# Shaping a nanobody against endonuclease MutS2

The target is the bacterial endonuclease MutS2, in a sequence that may represent a single domain. The binding site combines an extended loop with a neighbouring helical surface, both mixing acidic and hydrophobic side chains.

Target sequence: MDSKNVQTDAVELEPVEIEINGVLDLHQFSPKNTKDVVSVYLDECLALGIDTVRIIHGKGVGIQRQIVHSVLKRHPAVVEFKDADSWAGGWGATVVSLDLSHRLSEEQGV

Starting nanobody: QVQLQESGGGLVQAGGSLRLSCTTSGFTSSLFILSWFRQAPGEEREFVGAIYIPRGRTDYADSVKGRFTISRDNAKNTFYLQMNSLKTEDTAVYYCAATSKLYFGVNAERIYDYWGQGTQVTVSS

Computed backbone of the complex, before any changes:
């Protein structure tokens, strides 16, 4: 497909304020944005010393879950992740453990 | 009170490079996102790029990706916009802007509480 085409920014998208409390609910976001939202959220949780994150992506056909798991597999500070317990969303949410000793610095931002 | 001040603008030939600075004063601790916007004559202000301050993650508009880089001087409250391979369409007034809240959608002007006065960049052909 080569028609991209279209400048689709004629209407400014509504920004979404994200509370950094260890729970990320993805229902406000399209699948196109899932990778970036999850990545930014994990980085900010690390900065605040939050080592356990619950990502709510829903059950559906599992597309958002698959995207989330792909991001988690590649993130250097992720120790492990698993489906939430049944009382916390089951496979509609993923619980993530982060290594707070993982170092990030401004030296890498250049 | 929080203030942002841009500097480093000027006249540069196409293909050249220029580095802008954004100096922050009056606050020290709570900024989350700093961004650069630009406005060419007769046009609306457009997003250039942003940095998430705690971890240094950056995001750029497609039109500048690979040519512009945002960085920070850890020893000082100064952020930089390094502009390489400049084109005449990069001619604009450049503004830095900041917010103390985490947002997704950093290209939206209304999330930024603090703005600088702007610095003119002119790219001659």
């Amino acid at each position: 497909m080569d028609s991209k085409n279209v400048q689709t920014d004629a209407v400014e998208l509504e920004p979404v304020e994200i509370e950094i409390n260890g729970v990320l609910d993805l229902h406000q976001f399209s699948p196109k944005n899932t990778k970036d939202v999850v990545s930014v959220y994990l980085d900010e949780c690390l900065a605040l010393g939050i080592d356990t994150v619950r990502i709510i992506h829903g059950k559906g056909v599992g597309i958002q879950r698959q995207i989330v798991h792909s991001v988690l597999k590649r993130h250097p500070a992720v120790v492990e992740f698993k489906d939430a317990d049944s009382w916390a969303g089951g496979w509609g949410a993923t619980v993530v453990s982060l290594d707070l000793s993982h170092r990030l610095s401004e030296e890498q931002g250049v | 009170q929080v203030q942002l001040q841009e500097s480093g603008g000027g006249l540069v030939q196409a293909g050249g490079s220029l580095r802008l600075s954004c100096t922050t004063s009056g606050f020290t601790s709570s900024l989350f996102i700093l961004s650069w916007f630009r406005q060419a004559p007769g046009e609306e202000r457009e997003f250039v790029g942003a940095i998430y301050i705690p971890r240094g993650r950056t995001d750029y508009a497609d039109s500048v990706k690979g040519r512009f880089t945002i960085s920070r001087d850890n020893a000082k409250n100064t952020f930089y916009l390094q502009m390489n391979s400049l084109k005449t369409e990069d001619t604009a007034v450049y503004y830095c802007a900041a917010t103390s809240k985490l947002y997704f959608g950093v290209n939206a002007e209304r999330i930024y509480d603090y703005w600088g006065q702007g610095t003119q960049v002119t790219v001659s052909s």

Every gain, loss and unchanged result described here is a computational estimate, as is every structure; none is measured. Residues are numbered sequentially along each chain, without an antibody numbering scheme.

The binder is a 125-residue nanobody. Its CDR3 runs along the target loop, where binder L102 and F104 form backbone hydrogen bonds with target I18 and V16, respectively. CDR2 faces the target helix carrying V40, D43 and E44, while CDR1 reaches target I20.

## R55→G + A108→K

Were the binder to take on R55→G + A108→K, the predicted result would be improved binding. In CDR2, R55 lies against target D43, L46, A47 and L104, whereas glycine only grazes D43. In CDR3, lysine keeps alanine's contact with target P15.

The contacts do not explain the gain. Glycine may free the backbone, or lysine may suit the acidic loop, but neither substitution is tested alone. Both carry forward in the new running best.

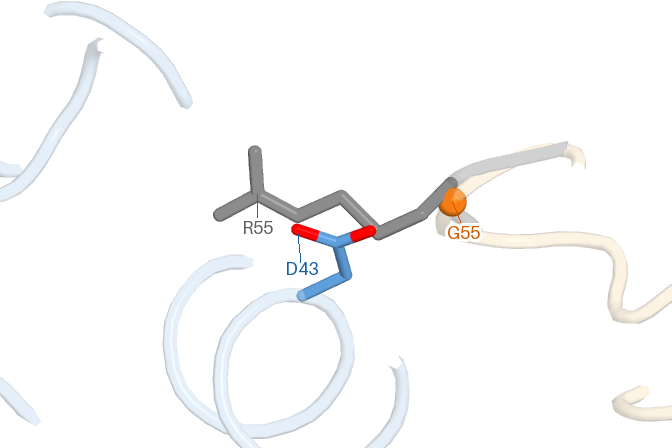
R55→G beside target D43, with the old side chain in gray, the new residue in orange and the target's residues in blue. These views use one predicted model apiece and draw its polar contacts as dashes; the discussion ignores those that don't recur across predictions.

## Y52→A

Y52→A appears to impair predicted binding severely. Binder Y52, in CDR2, rests on target V40, and with alanine the complex cannot be modelled reliably. A methyl group is probably too small to replace the ring against the helix.

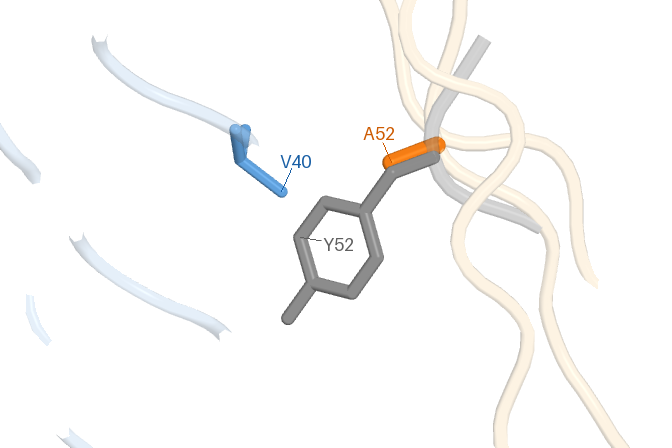
Y52→A beside target V40.

## G55→Y

Relative to the running best, G55→Y leaves the computed association about the same. Tyrosine turns a glancing contact with target D43 into packing and reaches target R103, while binder F104 picks up target L13. Added contact need not mean added benefit, and glycine stays.

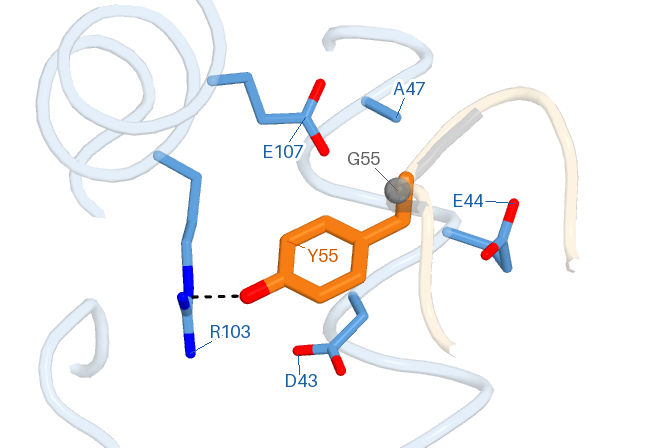
G55→Y with target D43, E44, A47, R103 and E107.

## K101→Y

With K101→Y, binding is expected to decrease relative to the running best. Both side chains lie against target E17 from CDR3. The likely difference is charge, since lysine complements glutamate even without a salt bridge and tyrosine is neutral.

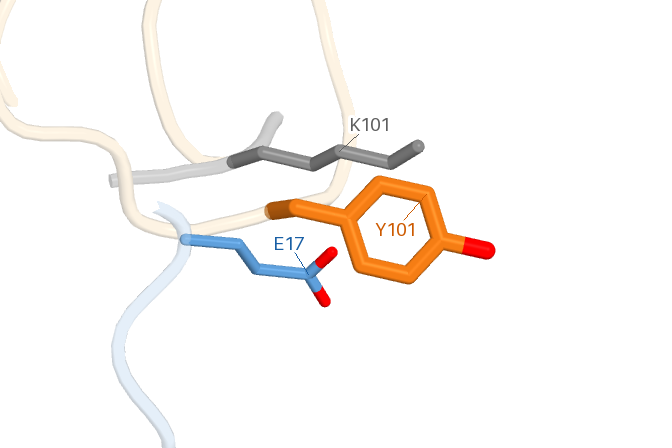
K101→Y beside target E17.

## Y52→I + Y103→F

Should the binder carry Y52→I + Y103→F, its predicted affinity falls sharply. Isoleucine meets target E44 instead of V40, and binder F32 loses target I20. Phenylalanine keeps the contacts of binder Y103 with target P15, V16 and E17. Suspicion falls on position 52, which trades a hydrophobic partner for a charged one, although this pair alone cannot assign the loss.

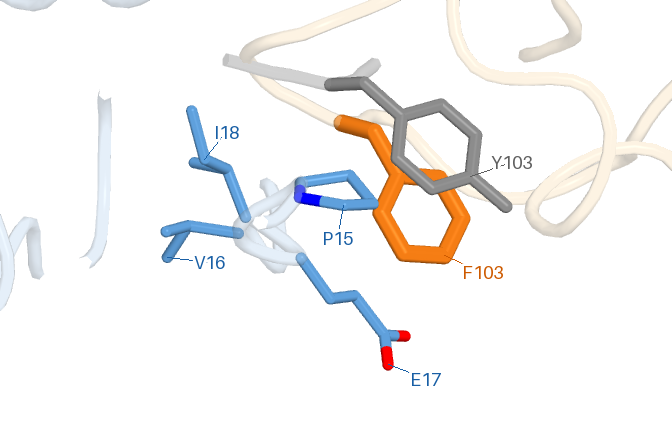
Y103→F with target P15, V16, E17 and I18.

## Y103→R + G105→I

With Y103→R + G105→I present, the binder's modelled hold loosens greatly. In the running best, Y103 covers target P15 through E17 and G105 just brushes P15. The variant has no dependable placement, so its contacts are unknown. Losing the ring, crowding the glycine position or both could disturb CDR3.

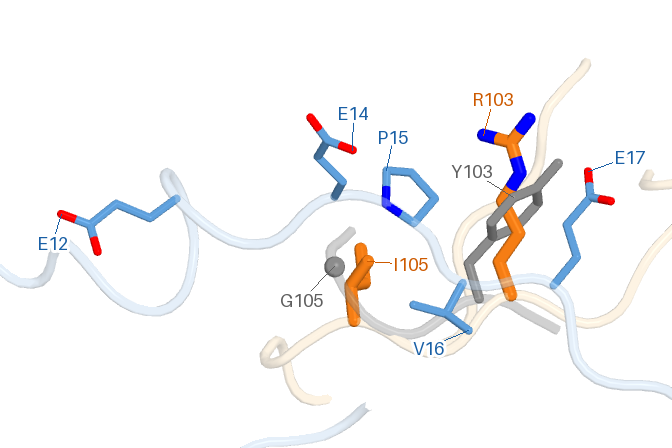
Y103→R + G105→I with target E12, E14, P15, V16 and E17.

## K108→V

Were the binder to take on K108→V, predicted binding would hardly change. Valine sits against target P15 as lysine does, although the binder shifts on the target. Positive charge seems dispensable here, but the running best keeps its lysine.

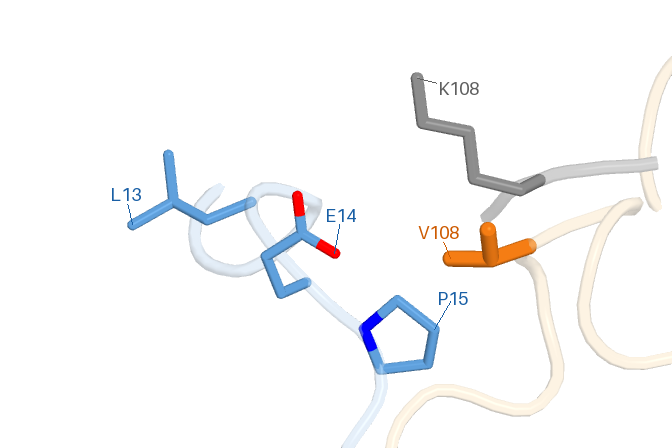
K108→V with target L13, E14 and P15.

## Y52→I + G55→Y

Y52→I + G55→Y appears to impair computed binding greatly. Beforehand, binder Y52 contacts target V40 and G55 skims D43; afterwards, no trustworthy arrangement emerges. Because G55→Y alone is neutral, isoleucine is the likelier cause. Its short, branched side chain may be a poor substitute for a flat ring.

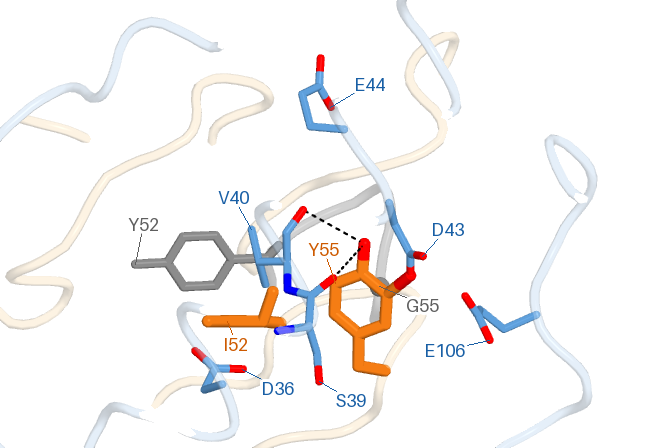
Y52→I + G55→Y with target D36, S39, V40, D43 and E44.

## F104→V + I111→M

Relative to the running best, F104→V + I111→M weakens the predicted association. Binder F104 nestles among target I18, F29, V37 and V40. Valine preserves the backbone hydrogen bond to target V16 but packs only against V37.

Methionine keeps isoleucine's contact with target P15, while binder R110 loses its own. Poorer filling of the hydrophobic patch is a plausible cause, though I111→M may contribute.

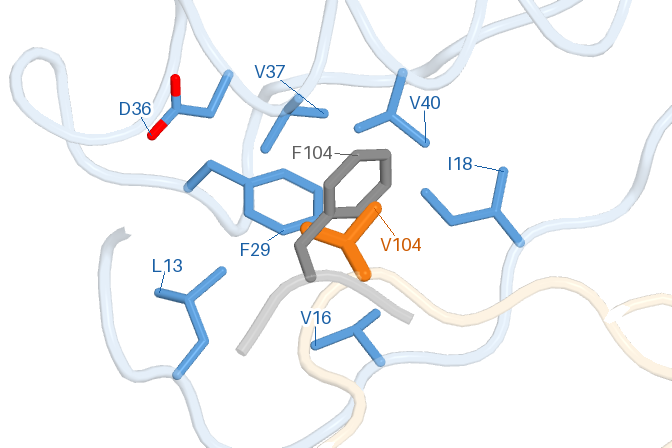
F104→V with target V16, I18, F29, V37 and V40.

## Y103→F + K108→A

With Y103→F + K108→A, binding is expected to stay level with the running best. Phenylalanine still spans target P15, V16 and E17, and alanine still touches P15. Neither is carried forward.

The hydroxyl of binder Y103 thus seems unnecessary, which further implicates Y52→I in their earlier pairing. Tolerance of alanine at 108 also suggests, without proving, that R55→G matters more in the first variant.

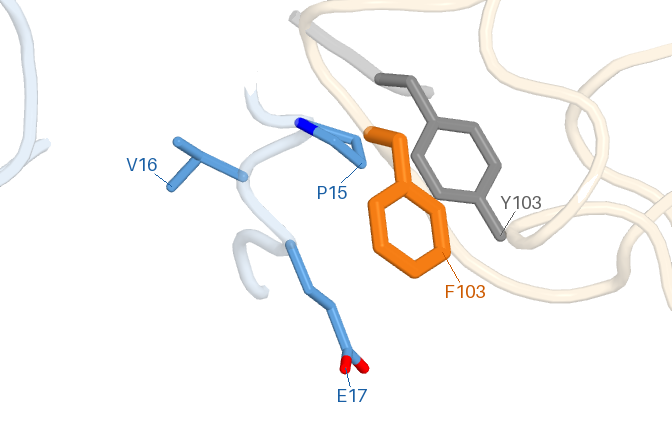
Y103→F with target P15, V16 and E17.

## F32→R

Should the binder carry F32→R, its predicted affinity rises markedly. In CDR1, phenylalanine contacts target I20. Arginine keeps that contact, reaches target L48 and forms a salt bridge with E44.

Arginine probably suits this mixed surface because its hydrocarbon stem can pack while its charged tip pairs with glutamate. This variant becomes the running best.

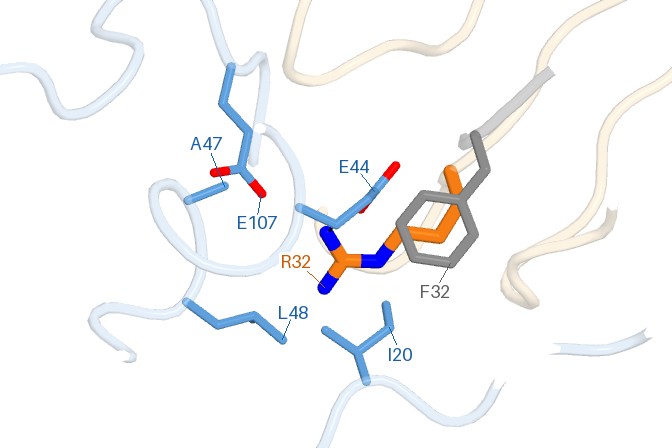
F32→R with target I20, E44, A47, L48 and E107.

## G55→N + K108→H

With G55→N + K108→H present, the binder's computed hold becomes much looser. Unlike glycine, asparagine packs against target D43 and hydrogen-bonds to both S39 and D43. Histidine retains lysine's contact with target P15.

However, the binder moves. Its R32 gains packing against target E44 but leaves I20, its P54 leaves target A47, and its R57 leaves target S39. The new hydrogen bonds may come at the expense of the wider fit, though neither substitution can be blamed alone.

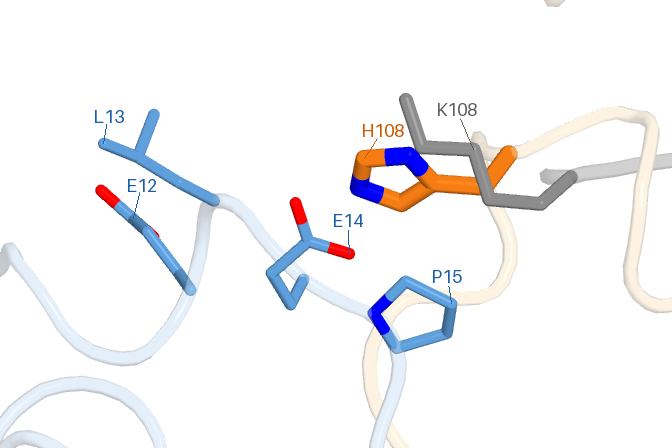
K108→H with target E12, L13, E14 and P15.

## P54→A

Were the binder to take on P54→A, the expected result would be better binding. Proline in CDR2 contacts target E44 and A47, whereas alanine contacts D43 and E44. Elsewhere, binder Y103 gains target V16, binder F104 exchanges target I18 and V40 for L13 and N33, and binder R32 loses target I20.

With contacts both gained and lost, the cause is uncertain. Removing proline's backbone constraint may let the loops settle more comfortably. A54 joins the running best.

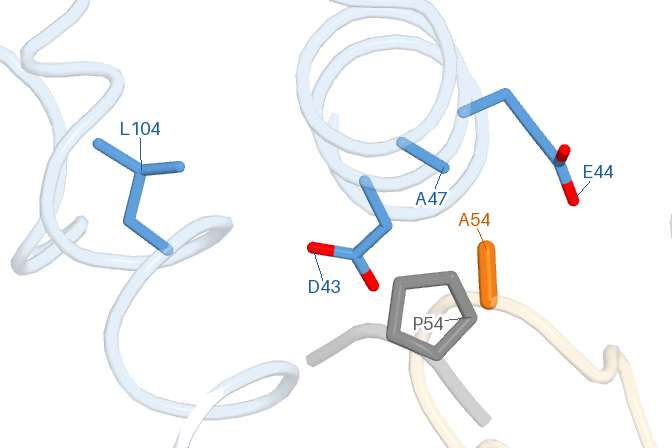
P54→A with target D43, E44, A47 and L104.

## Y52→L

Y52→L appears to impair modelled binding. Leucine still reaches target V40, but the binder repositions and its F104 loses target L13 and D36. Together with the alanine and isoleucine variants, this suggests that hydrophobicity is not enough and that tyrosine helps set the binder's orientation. Whether its hydroxyl matters is untested.

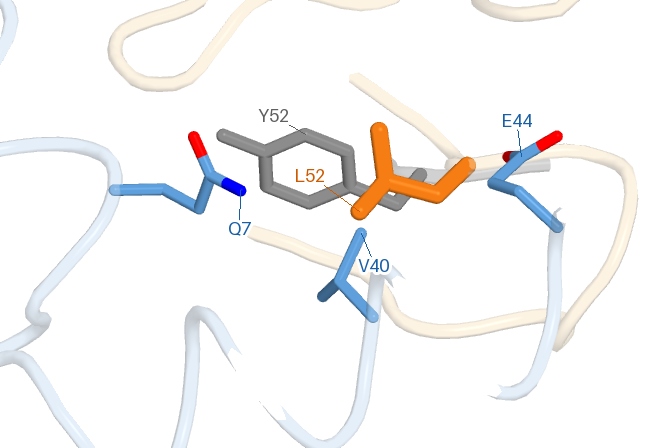
Y52→L with target Q7, V40 and E44.

## F104→G

Relative to the running best, F104→G weakens the computed association. Phenylalanine contacts target L13, F29, N33, D36 and V37, and its backbone hydrogen-bonds to V16. Glycine makes only faint contact with V16, I18, F29 and V37. The binder shifts, and its R32 regains target I20 without making up the loss. As with valine, the smaller residue probably leaves the patch underfilled.

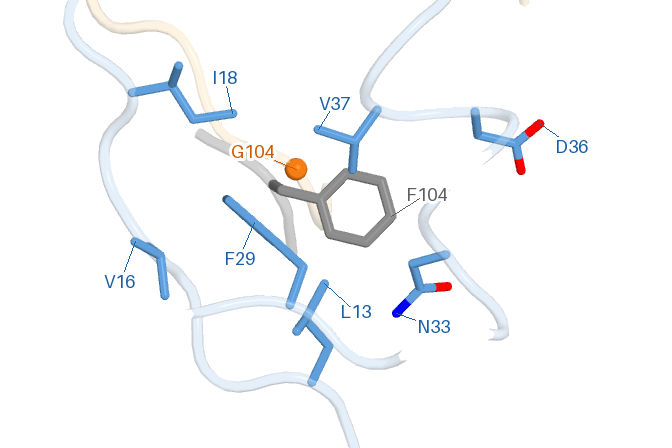
F104→G with target L13, V16, I18, F29, N33, D36 and V37.

## R110→F

Should the binder carry R110→F, its predicted affinity holds roughly steady. Phenylalanine gives up the salt bridge to target E14 but still lies against P15. That bridge may contribute little, or the ring's packing may compensate. Arginine stays.

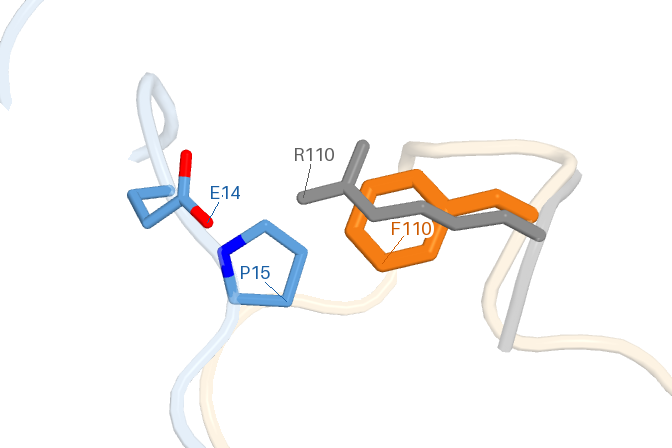
R110→F with target E14 and P15.

## The final design

The best design overall carries F32→R + P54→A + R55→G + A108→K. It is predicted to bind far better than the start, and its interface is modelled with confidence.

Final sequence: QVQLQESGGGLVQAGGSLRLSCTTSGFTSSLRILSWFRQAPGEEREFVGAIYIAGGRTDYADSVKGRFTISRDNAKNTFYLQMNSLKTEDTAVYYCAATSKLYFGVNKERIYDYWGQGTQVTVSS

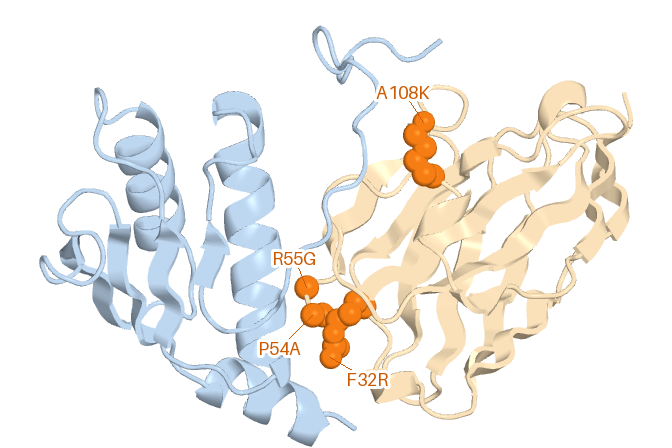
The final complex, with the target in pale blue, the binder in pale orange and side chains that differ from the start as orange spheres.

## What this target wants from a binder

Along the target loop, the predictions favor a CDR3 that pairs backbone to backbone through binder L102 and F104. They prefer a large hydrophobic ring at 104, facing target F29 and V37, and accept tyrosine or phenylalanine at 103.

Positive charge is favored at particular binder positions: arginine at 32, opposite target E44, and lysine at 101, beside target E17. Binder positions 108 and 110 tolerate nonpolar replacements, even though they form salt bridges with target E12 and E14 in the final model.

Against the helix, the predictions favor binder Y52 on target V40 and alanine over proline at 54, with glycine or tyrosine acceptable at 55. They argue against aliphatic replacements at 52, small residues at 104, and the pairs Y103→R + G105→I and G55→N + K108→H.